Mutating a nanobody against methylmalonyl-CoA mutase

Target, bacterial methylmalonyl-CoA mutase: MGKDRRKEKMKVLMARFSLDGHDRGLLSIMSSFRDAGIEVVYIYFSDPKELAKVAEEEDADVIGLTSSMGQHLYIASTLLKVLNERRINAPVIIGGVIPTRDVPELLDMGIKKVFGPGSAPRDAVDFIYGLSI

Starting nanobody binder, numbered sequentially along its chain: EVQLLESGGGEVQPGGSLRLSCAASGFTFSSSPLSWYRQAPGKQREWVSVILTGGLTLYAESVKGRFTISRDNAKNTLYLQMSSLRAEDTAVYYCAKNERGNVFKPAYWGQGTLVTVKP

Folding the sequences together gives this model.
Amino acid sequence: MGKDRRKEKMKVLMARFSLDGHDRGLLSIMSSFRDAGIEVVYIYFSDPKELAKVAEEEDADVIGLTSSMGQHLYIASTLLKVLNERRINAPVIIGGVIPTRDVPELLDMGIKKVFGPGSAPRDAVDFIYGLSI
Amino acid sequence: EVQLLESGGGEVQPGGSLRLSCAASGFTFSSSPLSWYRQAPGKQREWVSVILTGGLTLYAESVKGRFTISRDNAKNTLYLQMSSLRAEDTAVYYCAKNERGNVFKPAYWGQGTLVTVKP
């Protein structure tokens, strides 16, 4: 896609699994993204295939997942598989309550960065702008 | 040099079991995600299963509950234990080494071993 042509802002697709009841930290992250000049598209999803389709339609530069329900390994693996099949190259990051033992597995799968509960929103902002440079 | 050699294919009755092996060399076996793919005649190669470096196993929905991926780091060997086999499982099965950080895009492939499920 022509992501570099005429594009003035990074666009992040922030996605929350629809069965997850926790979103307070997500609102803080999205506010920080917007304050930093990042365009944010926010959706709920139940099927990672739907998320991949939205990422393509929105021409997202980054896909951000949030999870607090322990479904993160399933969601990440299924999404990354579908992105590969559709040849979508947008990096995927994930934040939320992620067990430390799962971080190496997520990185193996292809998640580019994991932000645990102690991560500051600025850390995610800095990571996103590092990708564009 | 990365080398992957599958074995254990053969003919089996519906409902039967078969264990595939993949002997690996040329890389640090325990530090690589490893996977099985299969290709039925006239069809595209499809992902079957992967084992990640931390031991997490993932399966295609079509084989979940029937196939088990495992590995023996002492023998540098990846396994696929297949049970409750169906005609639809007939395919050439490939062992694959994934790139770290891209588990669904294998970097290296074996030559394959044929599994045939016949009445």

All structures, and all gains, losses and neutral effects, were computed rather than measured.

Round 1. The mutation V103M, in CDR3, was predicted to stabilize binding and became the running best. Valine had rested against target M109; methionine also reached target S77 and L80 and formed a backbone hydrogen bond with M109. Its longer, flexible chain probably filled this largely nonpolar patch better. Binder Y59 gained a backbone hydrogen bond and binder E61 a salt bridge, both with target K81, although binder T53 and F104 lost some contacts.

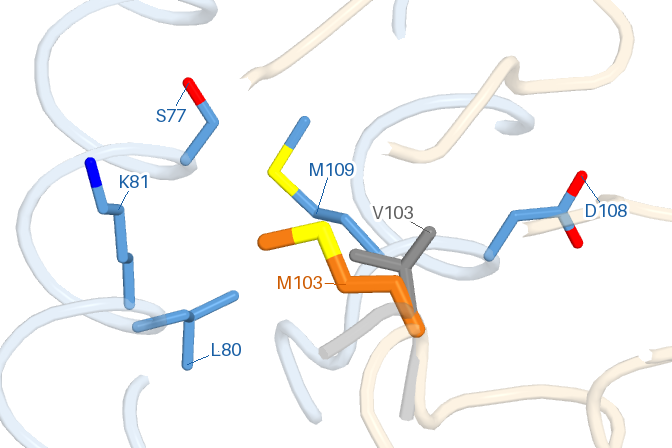
V103M near target S77, L80 and M109, with the old side chain gray, the new one orange and target residues blue. Only one of the repeated predictions is pictured each time, with dashes for its possible hydrogen bonds; some don't hold up in repeat predictions, and the text doesn't count them.

Round 2. M103P made the nanobody bind far worse in the prediction. No reliable bound arrangement emerged, so new contacts could not be read. Proline lacks the reach that took methionine to target S77 and L80, and it restricts the backbone; either could have mattered.

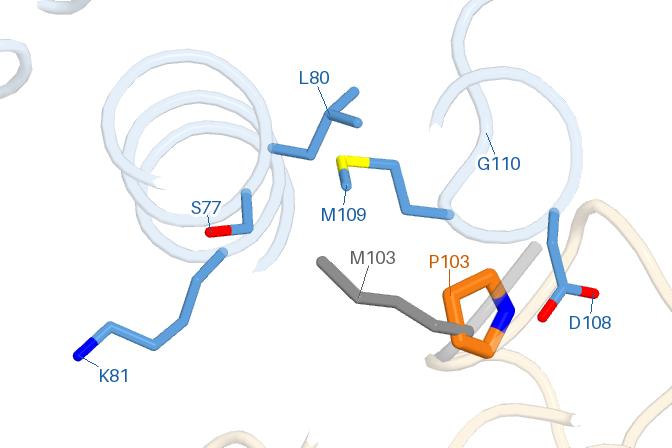
M103P near target S77, L80 and M109.

Round 3. With S32D, M103V and F104W, the binder's modelled hold loosened. Binder position 32 made no lasting contact before or after. Binder V103 met target D108 instead of the methionine's patch, while binder W104 added contacts with target S77 and M109. The bonds from binder Y59 and E61 to target K81 disappeared. This round alone could not divide the blame.

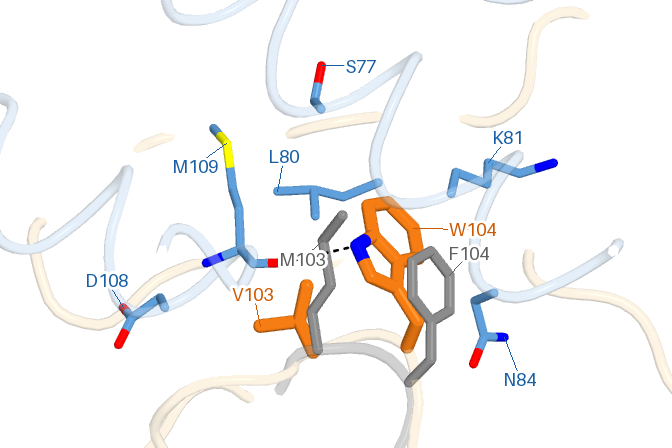
M103V and F104W near target S77, K81, D108 and M109.

Round 4. L52Y, in CDR2, was predicted to destabilize binding severely. Leucine had lain against target E105 and M109, whereas the variant could not be placed with confidence. The larger ring may not have fitted there.

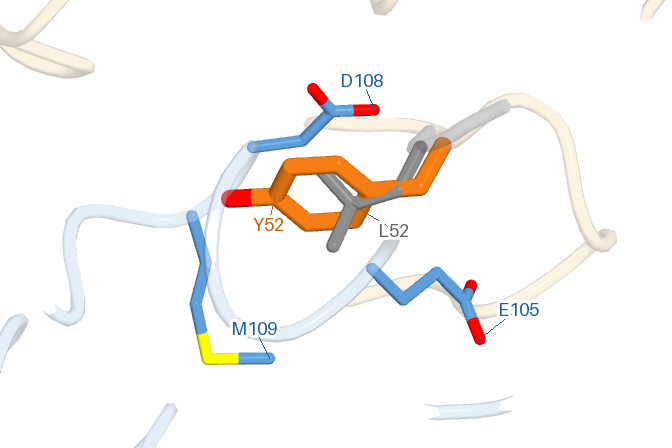
L52Y laid onto the earlier design's pose, near target E105, D108 and M109.

Round 5. G55R left predicted binding about the same and was not kept. A backbone hydrogen bond to target E105 gave way to a salt bridge with target D102. Arginine suited this acidic area, but the exchange apparently brought no net benefit.

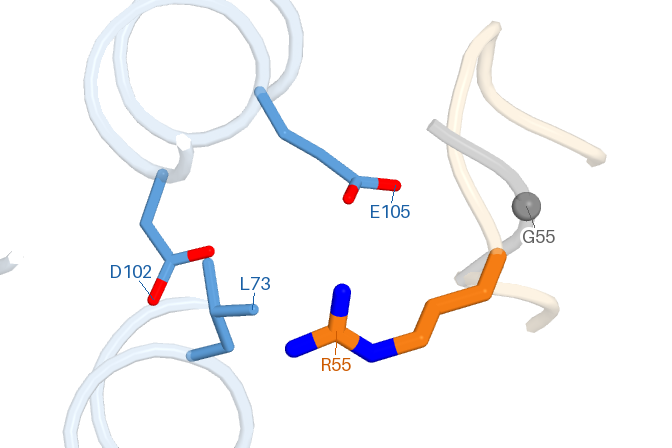
G55R near target L73, D102 and E105.

Round 6. With F104W alone, the computed hold weakened. Both rings touched target L80, K81 and N84, so the added bulk found no new partner. Binder L52 and T53 gained contacts with target D108, but binder M103 lost target L80, and binder Y59 and E61 lost target K81. The bigger ring probably shifted how the nanobody sat.

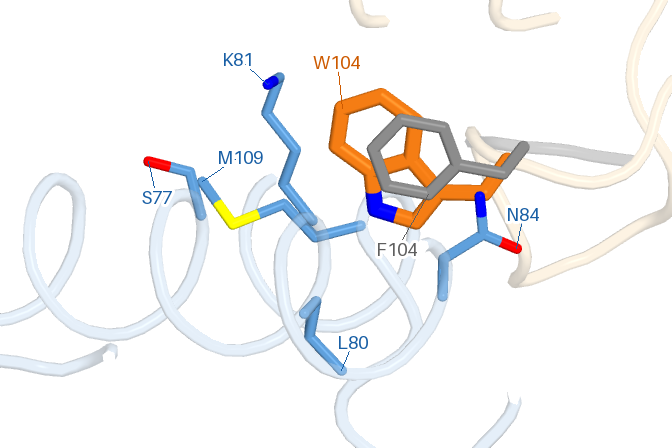
F104W near target L80, K81 and N84.

Round 7. G55K was predicted to be roughly neutral for binding and was set aside. Lysine only grazed target E105, where glycine had made a backbone hydrogen bond, and binder T53 lost its hydrogen bond to target D108. Position 55 again seemed to tolerate a positive charge without profiting from it.

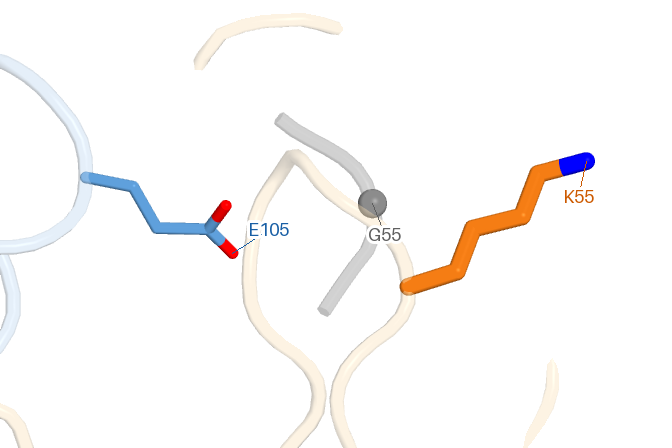
G55K beside target E105.

Round 8. L52R, T53K and Y59Q together made predicted binding far worse. The original residues had engaged target E105, M109, D108 and K81; the variant had no dependable placement. Putting a charge beside nonpolar target M109 may have been costly despite the nearby acids, but no mutation was isolated.

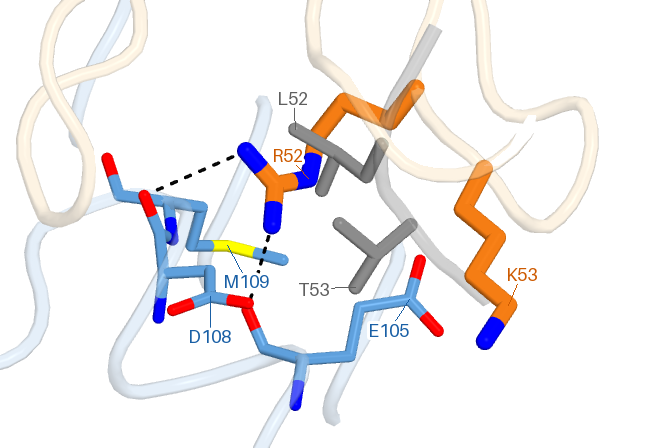
L52R and T53K near target E105, D108 and M109.

Round 9. With T53Y, Y59E and N102I, the modelled hold loosened greatly. Binder T53 and N102 had hydrogen-bonded to target D108, and binder Y59 to target K81. The new complex was too uncertain to show which bonds survived or which mutation did the damage.

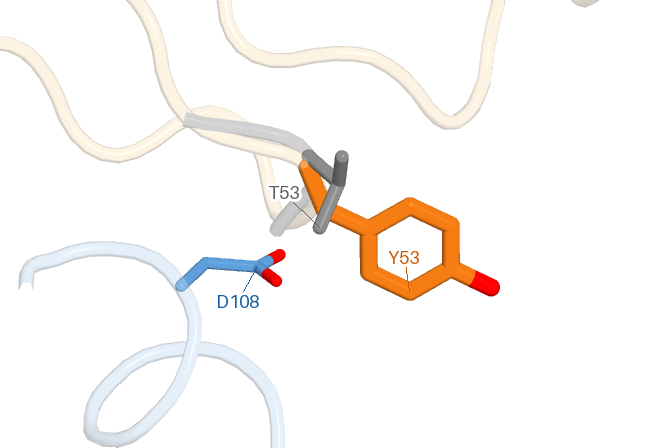
T53Y laid onto the earlier design's pose, beside target D108.

Round 10. The combination of L52R, G101V and M103F was computed to be strongly destabilizing for binding. Binder G101 had skimmed the target around L107 to G110, perhaps leaving no room for valine, while binder L52 and M103 had both touched target M109. Without a trustworthy structure, the cause stayed open.

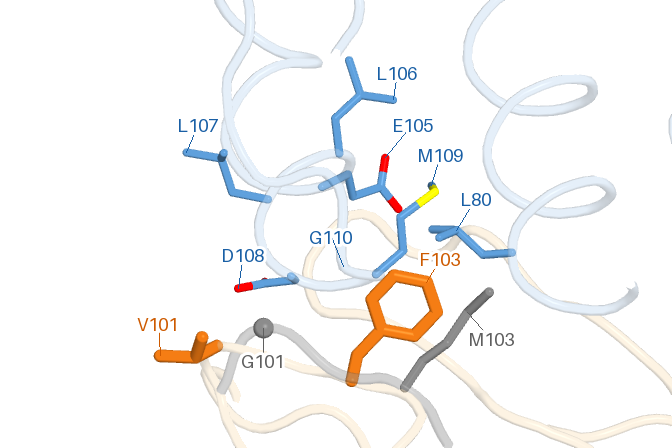
M103F and G101V laid onto the earlier design's pose, near target L80, D108, M109 and G110.

Round 11. G54N, Y59F and M103W gave a nanobody expected to bind far worse. Binder G54 and Y59 had made backbone hydrogen bonds to target E105 and K81, respectively, and the variant found no convincing position. Tryptophan may have crowded the methionine's patch, though the other mutations could also have contributed.

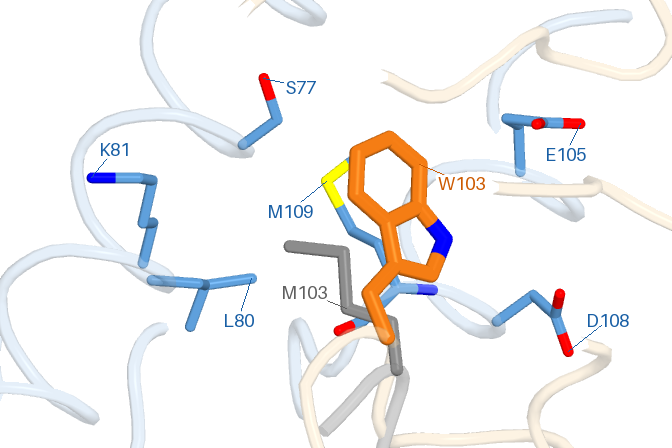
M103W near target S77, L80 and M109.

Round 12. With P33L, L56V and M103Y, the predicted hold loosened. Binder L33 still touched target D108, and binder V56 touched target E105 without the former hydrogen bond. Binder Y103 hydrogen-bonded to the backbone of target S77 but missed L80. As in rounds 3 and 6, losing that contact coincided with binder Y59 and E61 releasing target K81, suggesting that these interactions were linked.

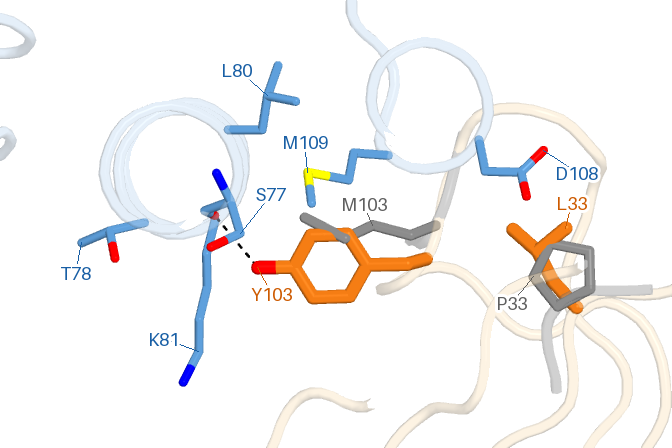
M103Y and P33L near target S77, L80, D108 and M109.

Round 13. L56K was predicted to destabilize binding. Lysine kept the backbone hydrogen bond to target E105 and reached target M109, while binder T53 gained contacts with target D108. These gains did not explain the decline; one possibility was the cost of placing a charge in nonpolar surroundings.

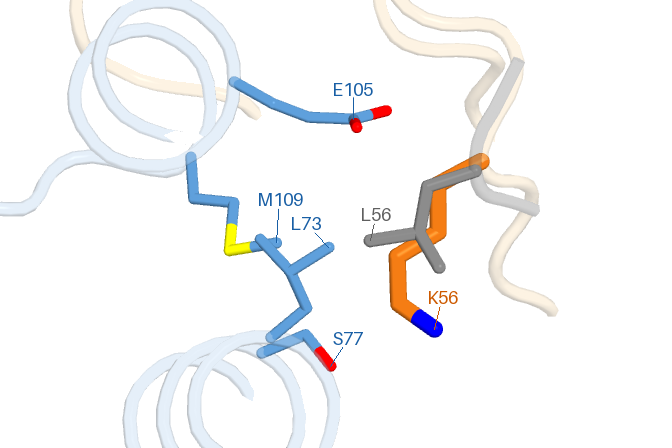
L56K near target L73, E105 and M109.

Round 14. T53S, L56P and F104Y made computed binding far worse. No credible complex emerged. Proline might have disturbed the backbone that bonded to target E105, and tyrosine added a hydroxyl to a ring that had lain against target L80. Neither effect could be separated from that of T53S.

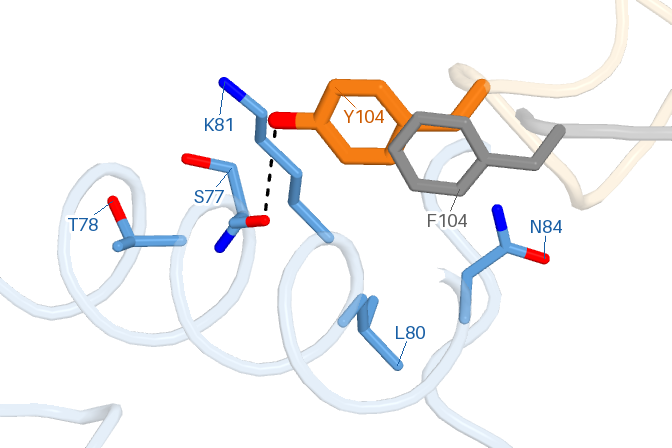
F104Y near target L80, K81 and N84.

Round 15. With P33M, in CDR1, the modelled hold tightened, and this mutation joined V103M in the running best. Proline had touched only target D108; methionine extended to M109 as well. That nonpolar contact apparently outweighed the loss of hydrogen bonds from binder T53 to target D108 and from binder G55 and L56 to target E105.

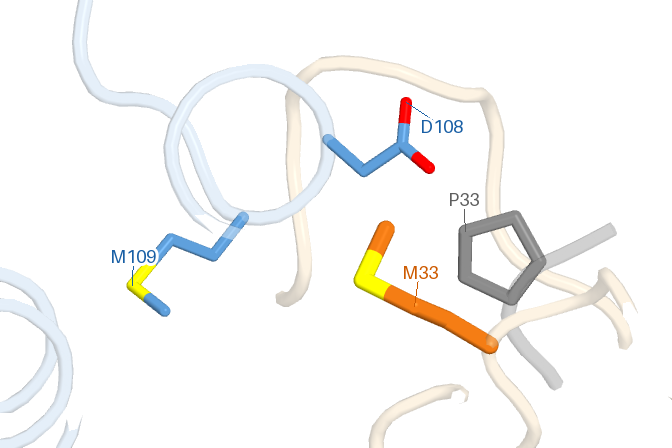
P33M near target D108 and M109.

Round 16. L56I, N98A and P106A were together predicted to stabilize binding, and all entered the running best. Isoleucine leaned on target L73, as leucine had in the preceding design. Binder positions 98 and 106 had no persistent target contact before or after. The contacts therefore did not explain the gain, and no single mutation could be credited.

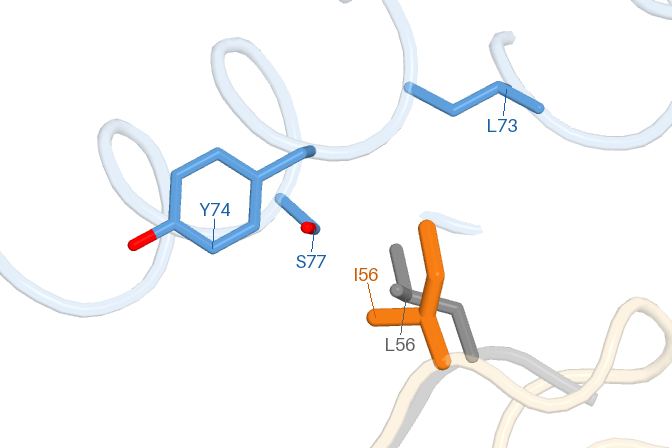
L56I near target L73, Y74 and S77.

The best design overall carried P33M, L56I, N98A, V103M and P106A. It was predicted to bind far better than the starting nanobody, and its interface was modelled with confidence.

Final sequence: EVQLLESGGGEVQPGGSLRLSCAASGFTFSSSMLSWYRQAPGKQREWVSVILTGGITLYAESVKGRFTISRDNAKNTLYLQMSSLRAEDTAVYYCAKAERGNMFKAAYWGQGTLVTVKP

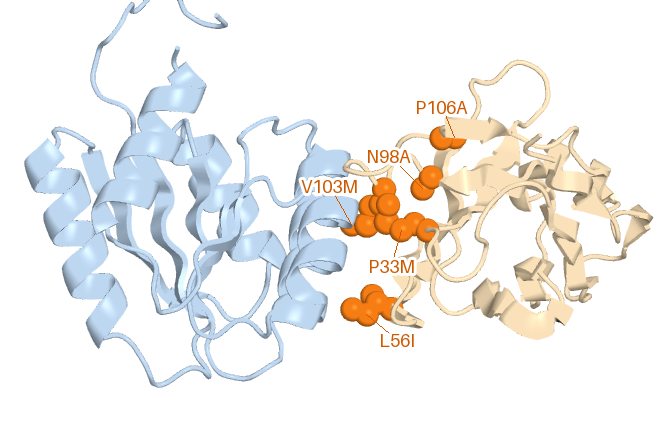
The whole final complex, with the target pale blue, the binder pale orange and the side chains that differ from the start as orange spheres.

Against this target, the predictions favored flexible nonpolar side chains around target M109: methionine at binder position 33, and methionine at 103 reaching on to target S77 and L80. They preferred phenylalanine to tryptophan at binder 104, against target L80, K81 and N84, and favored leucine or isoleucine at binder 56, beside target L73. Polar contacts completed the final interface. Target K81 bonded to binder Y59 and E61 and lay against binder W47 and L58. Target D108 formed a salt bridge with binder R100 and backbone hydrogen bonds with binder G101 and N102, while target E105 bonded to the backbone of binder G54.

On the binder, the predictions argued against proline at 103, tyrosine at 52 and lysine at 56, and a positive charge at 55 brought no clear benefit. Aromatic residues at 103 and replacements at 53 or 59 also fared poorly, but appeared only in combinations, so the case against them was less certain.